Client: The target is an outer membrane protein with a beta-barrel domain, from Gillisia.

Target sequence: MTLIFFISAGADIRNAVYKGTVNGRGFDGVFRFGARKEKIQVDLFYEIFKIIEYKSFGITLNYVLMPDKKLTPLLGIELGMIQRPKHLYPSLAALGELDYHFGPFFIYIKGEIKVRPDINDKIKGSVYGGLGYKFN

Starting binder: HMTEHERRSQATLARIEGIFQAILRRNQRRLARLKAEGDPANAVKIRETRSLIILARVNIAGVRLLA

Predicted complex (target, then binder):
């Protein structure tokens, strides 16, 4: 059996640790449900950054480097939508992820560069970290 | 011949695909209604609905890639 399902929860590291407004921190959370089959990983994601009224959802397609190792790099693309208060925008991203597996769990760090039509600069870099749970 | 584990995994993928097929059909109907109304004010909604249709199709393709 080569298909492994997973769920994960994570956050933008800068916002989770020190970034936000002067008087507080905005929380940017990302949740995933996906599956891995050898060198292919597909996941659905849902991102919420409530303080700026930002939501994003879609799918990530990943190539898994060294799929049988404890430390597993991934490269991928993300296709989705961005929901702002009155507008729905398409979104596209390129990403790299590094997973560390232990038992049924993994921790991950993911860097991504996302096309953000909802902001003036149009492109935003982010680094996420989180925890996942694997099951069959 | 499939193991029980493989059978459950394929059933899960089939359910997920079914959800996205339903989302696809809903948005296709919505797009048809918006076009039939012929109201220029619907231009933004039409673009958004087309994008959701494309995303649903990519989701279905992604699920099928794992099947």
């Amino acid at each position: 059996m080569t298909l492994i399902f997973f769920i994960s929860a994570g956050a933008d590291i800068r916002n989770a640790v020190y970034k936000g407004t002067v008087n507080g921190r905005g929380f940017d959370g990302v949740f995933r449900f996906g599956a891995r089959k050898e060198k292919i990983q597909v996941d659905l994601f849902y991102e919420i950054f409530k303080i700026i009224e930002y939501k994003s959802f879609g799918i990530t397609l990943n190539y898994v480097l060294m799929p049988d190792k404890k430390l597993t790099p991934l490269l991928g693309i993300e296709l989705g939508m961005i929901q702002r208060p009155k507008h729905l925008y398409p979104s596209l991203a390129a990403l790299g992820e590094l997973d560390y597996h232990f038992g049924p769990f993994f921790i991950y760090i993911k860097g991504e560069i996302k096309v953000r039509p909802d902001i003036n600069d149009k492109i935003k870099g982010s680094v996420y970290g989180g925890l996942g749970y694997k099951f069959n | 011949h499939m193991t029980e584990h493989e059978r459950r995994s394929q059933a899960t993928l089939a359910r997920i695909e079914g959800i996205f097929q339903a989302i696809l059909r809903r948005n296709q109907r919505r797009l048809a209604r918006l076009k039939a109304e012929g109201d220029p004010a619907n231009a933004v909604k039409i673009r958004e609905t087309r994008s959701l249709i494309i995303l649903a199709r990519v989701n279905i393709a992604g699920v099928r890639l794992l099947a």

Consultant: The structures and binding effects here are model predictions, and experiments might show something different.

Client: What does G62L/L65E/L66F do? In the binder's second helix, Gly62 grazes the target's Val42, Ile59 and Leu61, and Leu65 rests on Ile40. Leu66 meets Leu3 and Val42, and its backbone hydrogen-bonds to Lys37.

Consultant: Predicted binding is much weaker, with no reliable pose. Added bulk may crowd this greasy patch, or glutamate's charge may suit it poorly, but the three effects can't be separated. The starting binder remains the parent sequence.

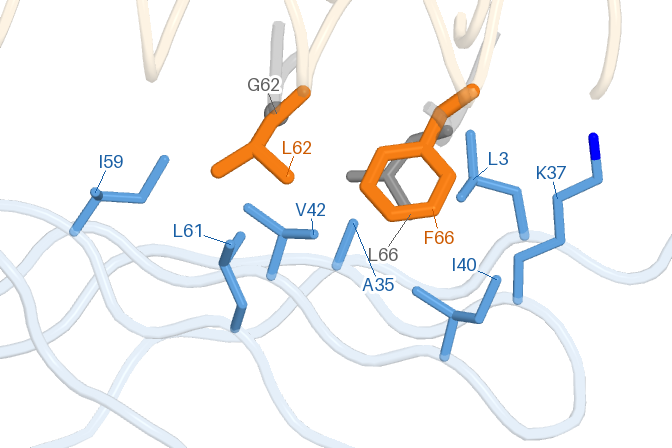
L66F and G62L are overlaid on the parent's pose near target Leu3, Val42 and Ile59, with old side chains gray, new ones orange and target residues blue. In every panel, a dashed line is a polar contact in that particular model; the description keeps to bonds found in a majority of the models.

Client: How about L52M/V58I/N59H, on the same helix? Leu52 lies against the target's Phe57 and Leu88, Val58 against Leu79, and Asn59 against Ile59.

Consultant: This candidate has far weaker predicted binding and no convincing placement. Two mutations are conservative, but all three change side-chain shape, perhaps more than a close fit allows.

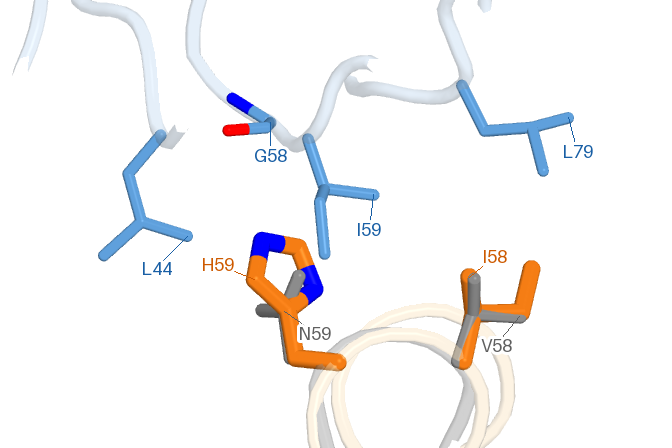
V58I and N59H are superimposed on the parent's pose beside target Ile59 and Leu79.

Client: And E48I/L52W? Besides Leu52, it replaces the binder's Glu48, which touches target Leu88 and hydrogen-bonds to its backbone.

Consultant: Binding is predicted to be much weaker, and the pose is uncertain. Isoleucine's side chain cannot make that hydrogen bond, and tryptophan may be too large for the leucine's place. Either could be responsible.

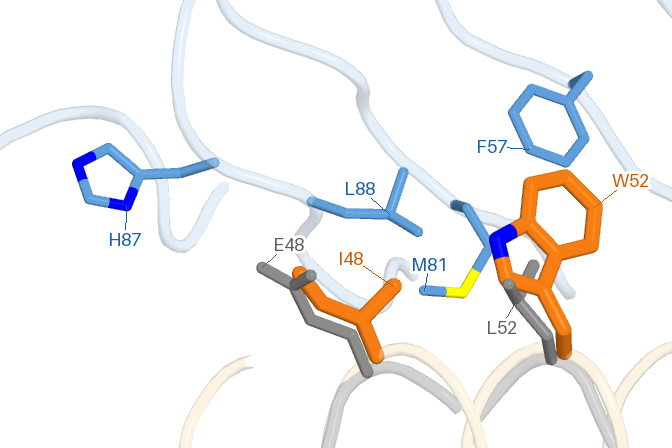
E48I and L52W appear on the parent's pose with target Phe57, Met81 and Leu88.

Client: What about H5Q? His5, early in the binder's first helix, leans on Asn136 at the end of the target chain.

Consultant: Predicted binding is stronger, so this becomes the parent sequence. Gln5 leans on the same asparagine. A flexible amide may suit that polar partner, though the unchanged contact doesn't explain the gain.

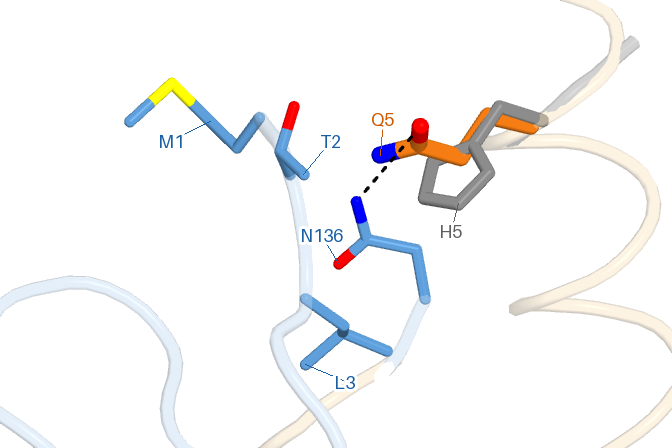
H5Q is shown with target Leu3 and Asn136.

Client: Next is Q5L/L66W. Gln5 contacts target Asn136, while Leu66 now sits among Leu3, Ala35 and Val42, with its backbone bonded to Lys37.

Consultant: The binder adopts a different pose, with much weaker predicted binding. Leu5 only brushes target Val17, Tyr18 and Lys19, and Trp66 lies on Arg14. Losing a polar partner for Asn136, or overfilling the space around Leu66, could have displaced it. The parent keeps Gln5 and Leu66.

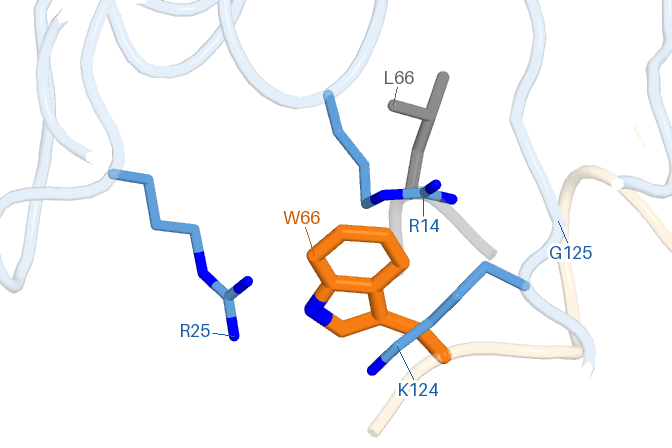
L66W is shown near target Arg14 and Arg25, with the parent binder laid onto the new pose.

Client: What happens with T12V/F20W/E48L? On the first helix, Thr12 touches target Phe5 and Phe20 touches Leu44. Glu48 has its hydrogen bond to Leu88.

Consultant: The prediction is for far weaker binding, without a dependable pose. Valine is close to threonine in size, so the larger ring or the missing hydrogen bond seems a likelier cause, though neither is isolated here.

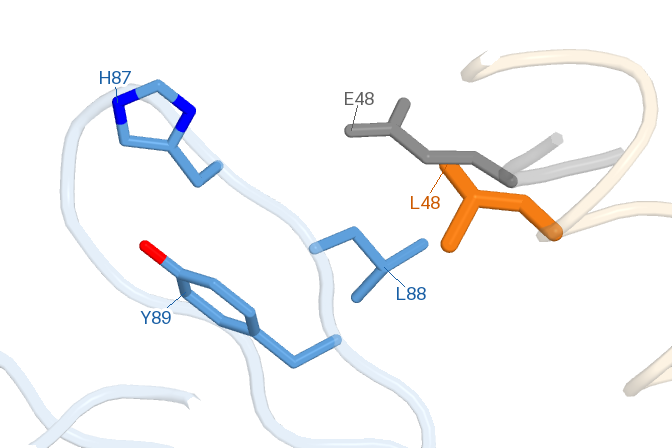
E48L is shown beside target His87, Leu88 and Tyr89.

Client: And L13V alone? The binder's Leu13 nestles against target Leu3 and Phe5.

Consultant: That one mutation makes predicted binding much weaker and leaves the pose unresolved. Valine is still hydrophobic, but it is shorter and less comfortable in a helix. Leucine's reach probably matters for covering both target residues.

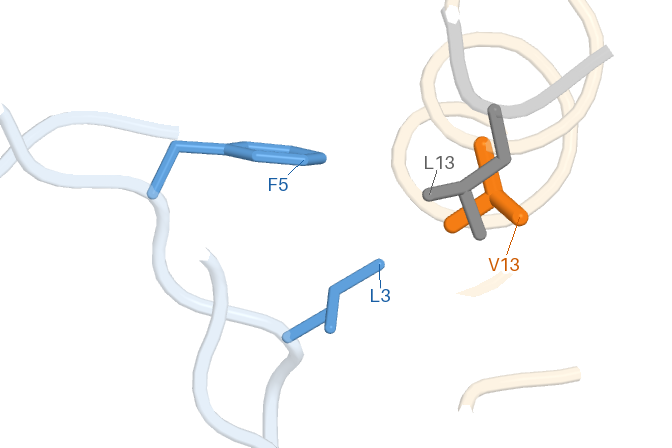
L13V is shown with target Leu3 and Phe5.

Client: How does Q5E/E48L/L65F fare? The original residues contact target Asn136, Leu88 and Ile40, respectively.

Consultant: Predicted binding is far weaker, and no trustworthy pose emerges. This removes the Glu48 hydrogen bond again, but it also adds a charge at position 5 and a ring at 65, so the cause stays ambiguous.

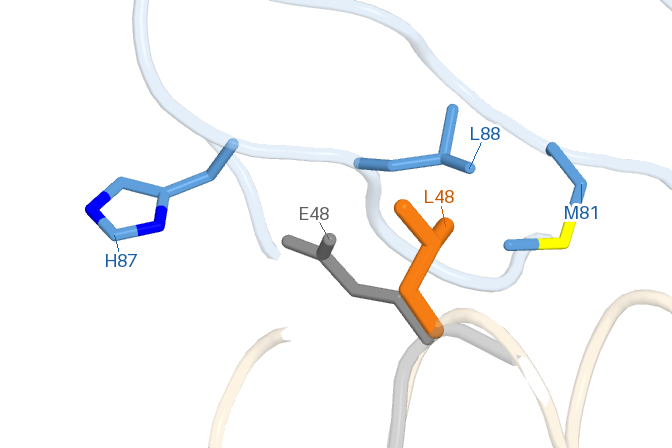
E48L is placed on the parent's pose near target Met81, His87 and Leu88.

Client: What of N59A/G62I? The binder's Asn59 rests on target Ile59, and Gly62 lightly touches Val42 and Ile59.

Consultant: It gives much weaker predicted binding. Ile62 does settle against Val42, while Ala59 hardly reaches Ile59. Binder Leu55 trades target Phe57 and Gly58 for Ile59, and Leu66 loses Ala35. Replacing glycine with a bulky residue may nudge the helix out of place, although the alanine could contribute.

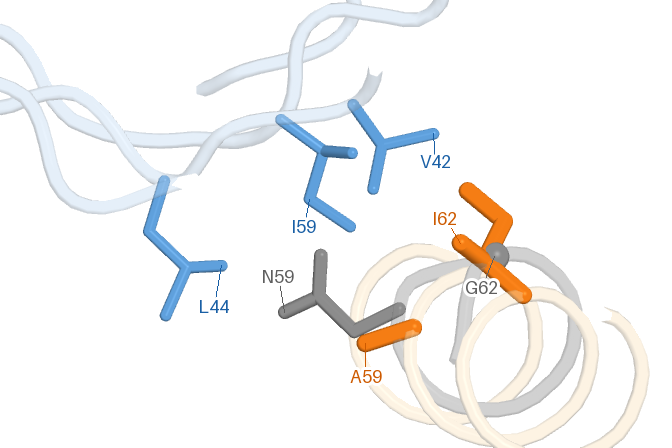
G62I and N59A are shown with target Val42, Leu44 and Ile59.

Client: What does E48L do by itself, given that Glu48 both touches target Leu88 and bonds to its backbone?

Consultant: Predicted binding becomes much weaker, with no credible pose. Leucine might look like a natural neighbor for Leu88, but its side chain offers nothing to a backbone amide. That hydrogen bond probably anchors the helix, and this mutation could account for the losses in both earlier candidates containing it.

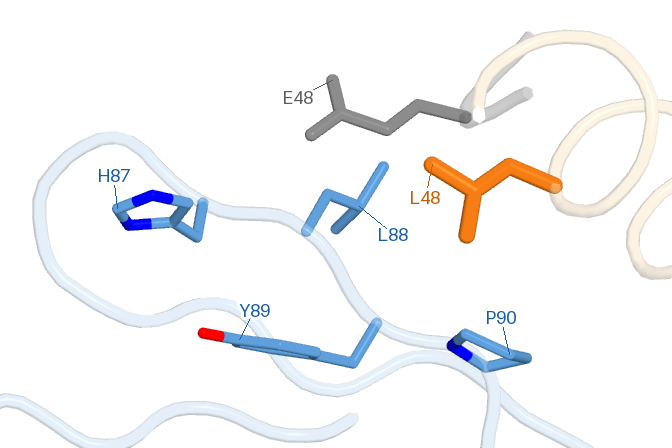
E48L is shown among target His87, Leu88, Tyr89 and Pro90.

Client: And E48L/L55F/L65M? Along with Glu48 at target Leu88 and Leu65 at Ile40, it changes Leu55, which covers Phe57, Gly58 and Gly80.

Consultant: Binding is again predicted to be far weaker, with the placement unclear. Since E48L does that alone, we learn little about the other two, except that they don't rescue it.

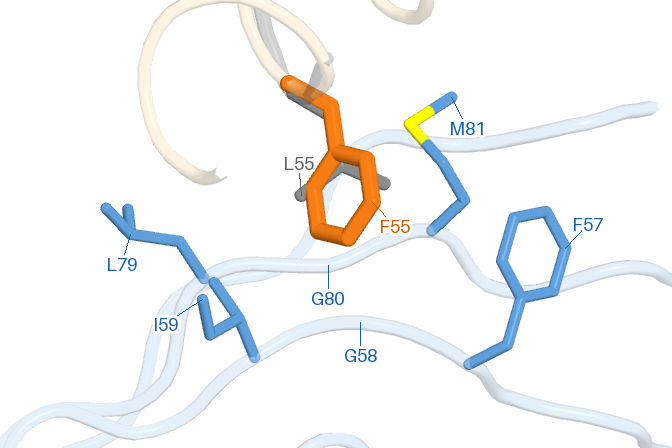
L55F is overlaid on the parent's pose near target Phe57, Gly58 and Gly80.

Client: What about A22R/S51N/A67V? Ala22, on the first helix, has no consistent target contact. Ser51, on the second, touches Met81, and the terminal Ala67 hydrogen-bonds to Lys37 through its backbone.

Consultant: This candidate has stronger predicted binding, and all three mutations enter the parent sequence. Arg22 still has no regular partner, Asn51 stays on Met81, and Val67 keeps the backbone bond. The larger side chains may fit a little more snugly, but the contacts don't reveal which mutation helps.

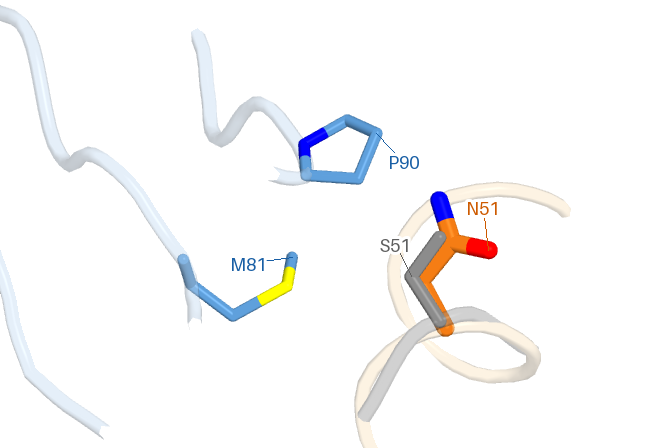
S51N is shown with target Met81 and Pro90.

Client: Then T12I/N59S? The binder's Thr12 lies on target Phe5, and its Asn59 on target Ile59.

Consultant: Predicted binding is stronger, and both are carried forward. Ile12 stays on Phe5, while Ser59 only skims Ile59. Binder Asn51 gains target Pro90, and Leu55 gains Leu79. Isoleucine plausibly suits the aromatic ring better, and serine may let the second helix settle, but neither earns the credit separately.

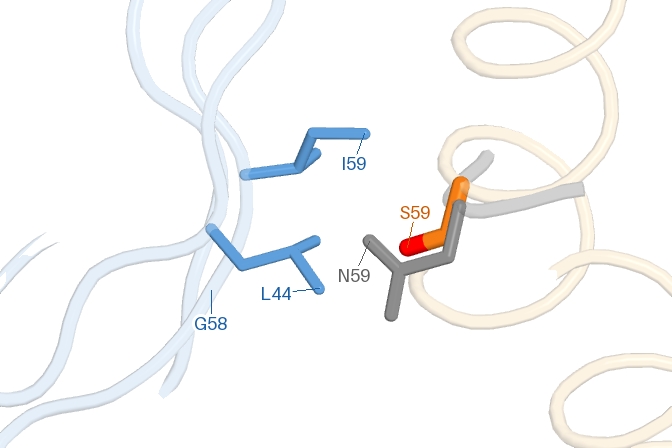
N59S is shown beside target Leu44, Gly58 and Ile59.

Client: How about L13R/E48M/L65M? Leu13 contacts target Leu3 and Phe5, Glu48 bonds to Leu88, and Leu65 now only grazes Ile40.

Consultant: Much weaker binding is predicted, with no settled pose. Arginine brings charge to a hydrophobic contact, and methionine is a poor substitute for glutamate as a hydrogen-bond acceptor. Both positions have already proved sensitive to single mutations.

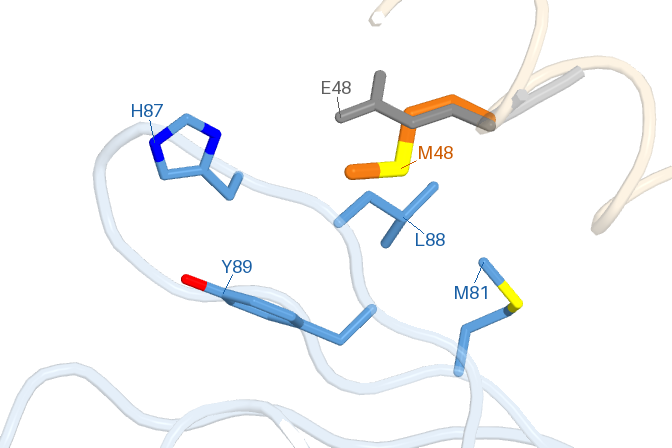
E48M is superimposed on the parent's pose near target Met81, His87 and Leu88.

Client: And L52M/S59W? Leu52 now nestles among target Phe57, Met81 and Leu88, while Ser59 has just its light touch on Ile59.

Consultant: Predicted binding is far weaker, and the pose shifts. Trp59 lies against target Leu44 and Tyr46 and hydrogen-bonds to the Gly58 backbone. Binder Gln5 picks up Thr2, and Arg47 reaches Pro85 and Lys86. However, Met52 has no lasting contact, Glu48 lets go of Leu88, and Asn51 leaves Met81. The large ring may lever the helix off its better contacts, though L52M could share the blame.

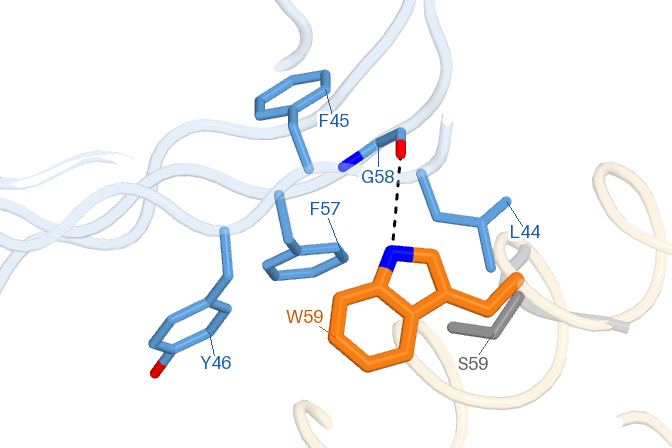
S59W is shown with target Leu44, Tyr46 and Gly58, with the parent binder laid onto the new pose.

Client: What does I12F/L66I do? Ile12 rests on target Phe5, and Leu66 on Leu3 and Val42.

Consultant: It leads to much weaker predicted binding and no reliable pose. Phenylalanine may be too bulky at position 12, or isoleucine's different branching may fit poorly at 66. The parent sequence stands.

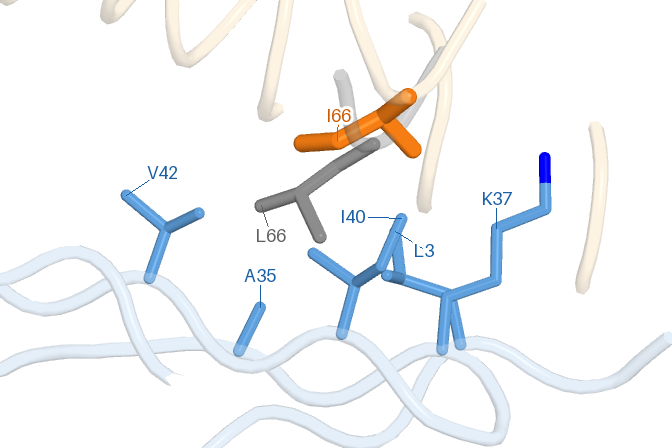
L66I is overlaid on the parent's pose near target Leu3, Lys37 and Val42.

Client: Which design comes out best overall?

Consultant: The one carrying H5Q/T12I/A22R/S51N/N59S/A67V. Its predicted binding is much stronger than the starting binder's, and its interface is modelled with confidence.

Final sequence: HMTEQERRSQAILARIEGIFQRILRRNQRRLARLKAEGDPANAVKIRETRNLIILARVSIAGVRLLV

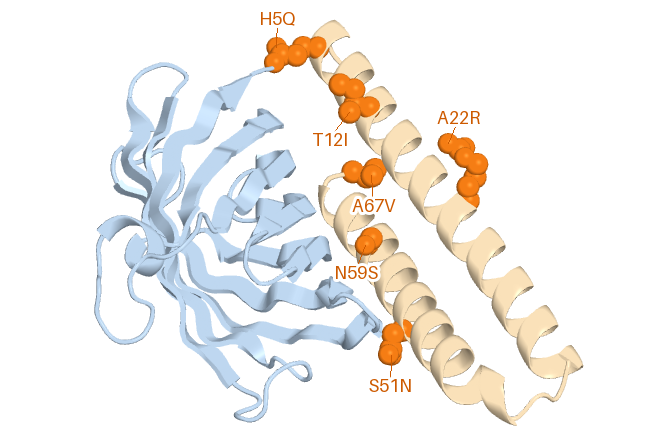
The final complex shows the target in pale blue and the binder in pale orange, with side chains that differ from the start as orange spheres.

Client: So what does this target want from a binder?

Consultant: The predictions favor two helices laid against its hydrophobic strands, with hydrogen bonds at the edges. On the first helix, Ile12 and Leu13 cover target Phe5, with Leu13 and Ser9 also reaching Leu3. Ile16 meets Phe33, and Phe20 meets Leu44. On the second, Leu52, Leu55 and Val58 cover the patch around Phe57, Leu79 and Met81, while Leu66 meets Leu3 and Val42. Medium aliphatic side chains do most of this work.

At the edges, the predictions favor polar partners: Glu48 for the target's Leu88 backbone, and Gln5 and Ser9 for Asn136. The backbone of Val67 holds Lys37, and Asn51 fits against Met81 and Pro90.

The clearest things to avoid are shortening Leu13 and giving Glu48 a hydrophobic replacement. The predictions also lean toward serine at 59, glycine at 62 and no new aromatic rings in the interface, though that evidence comes from combined mutations. New contacts seem worth little when they cost the binder its existing fit.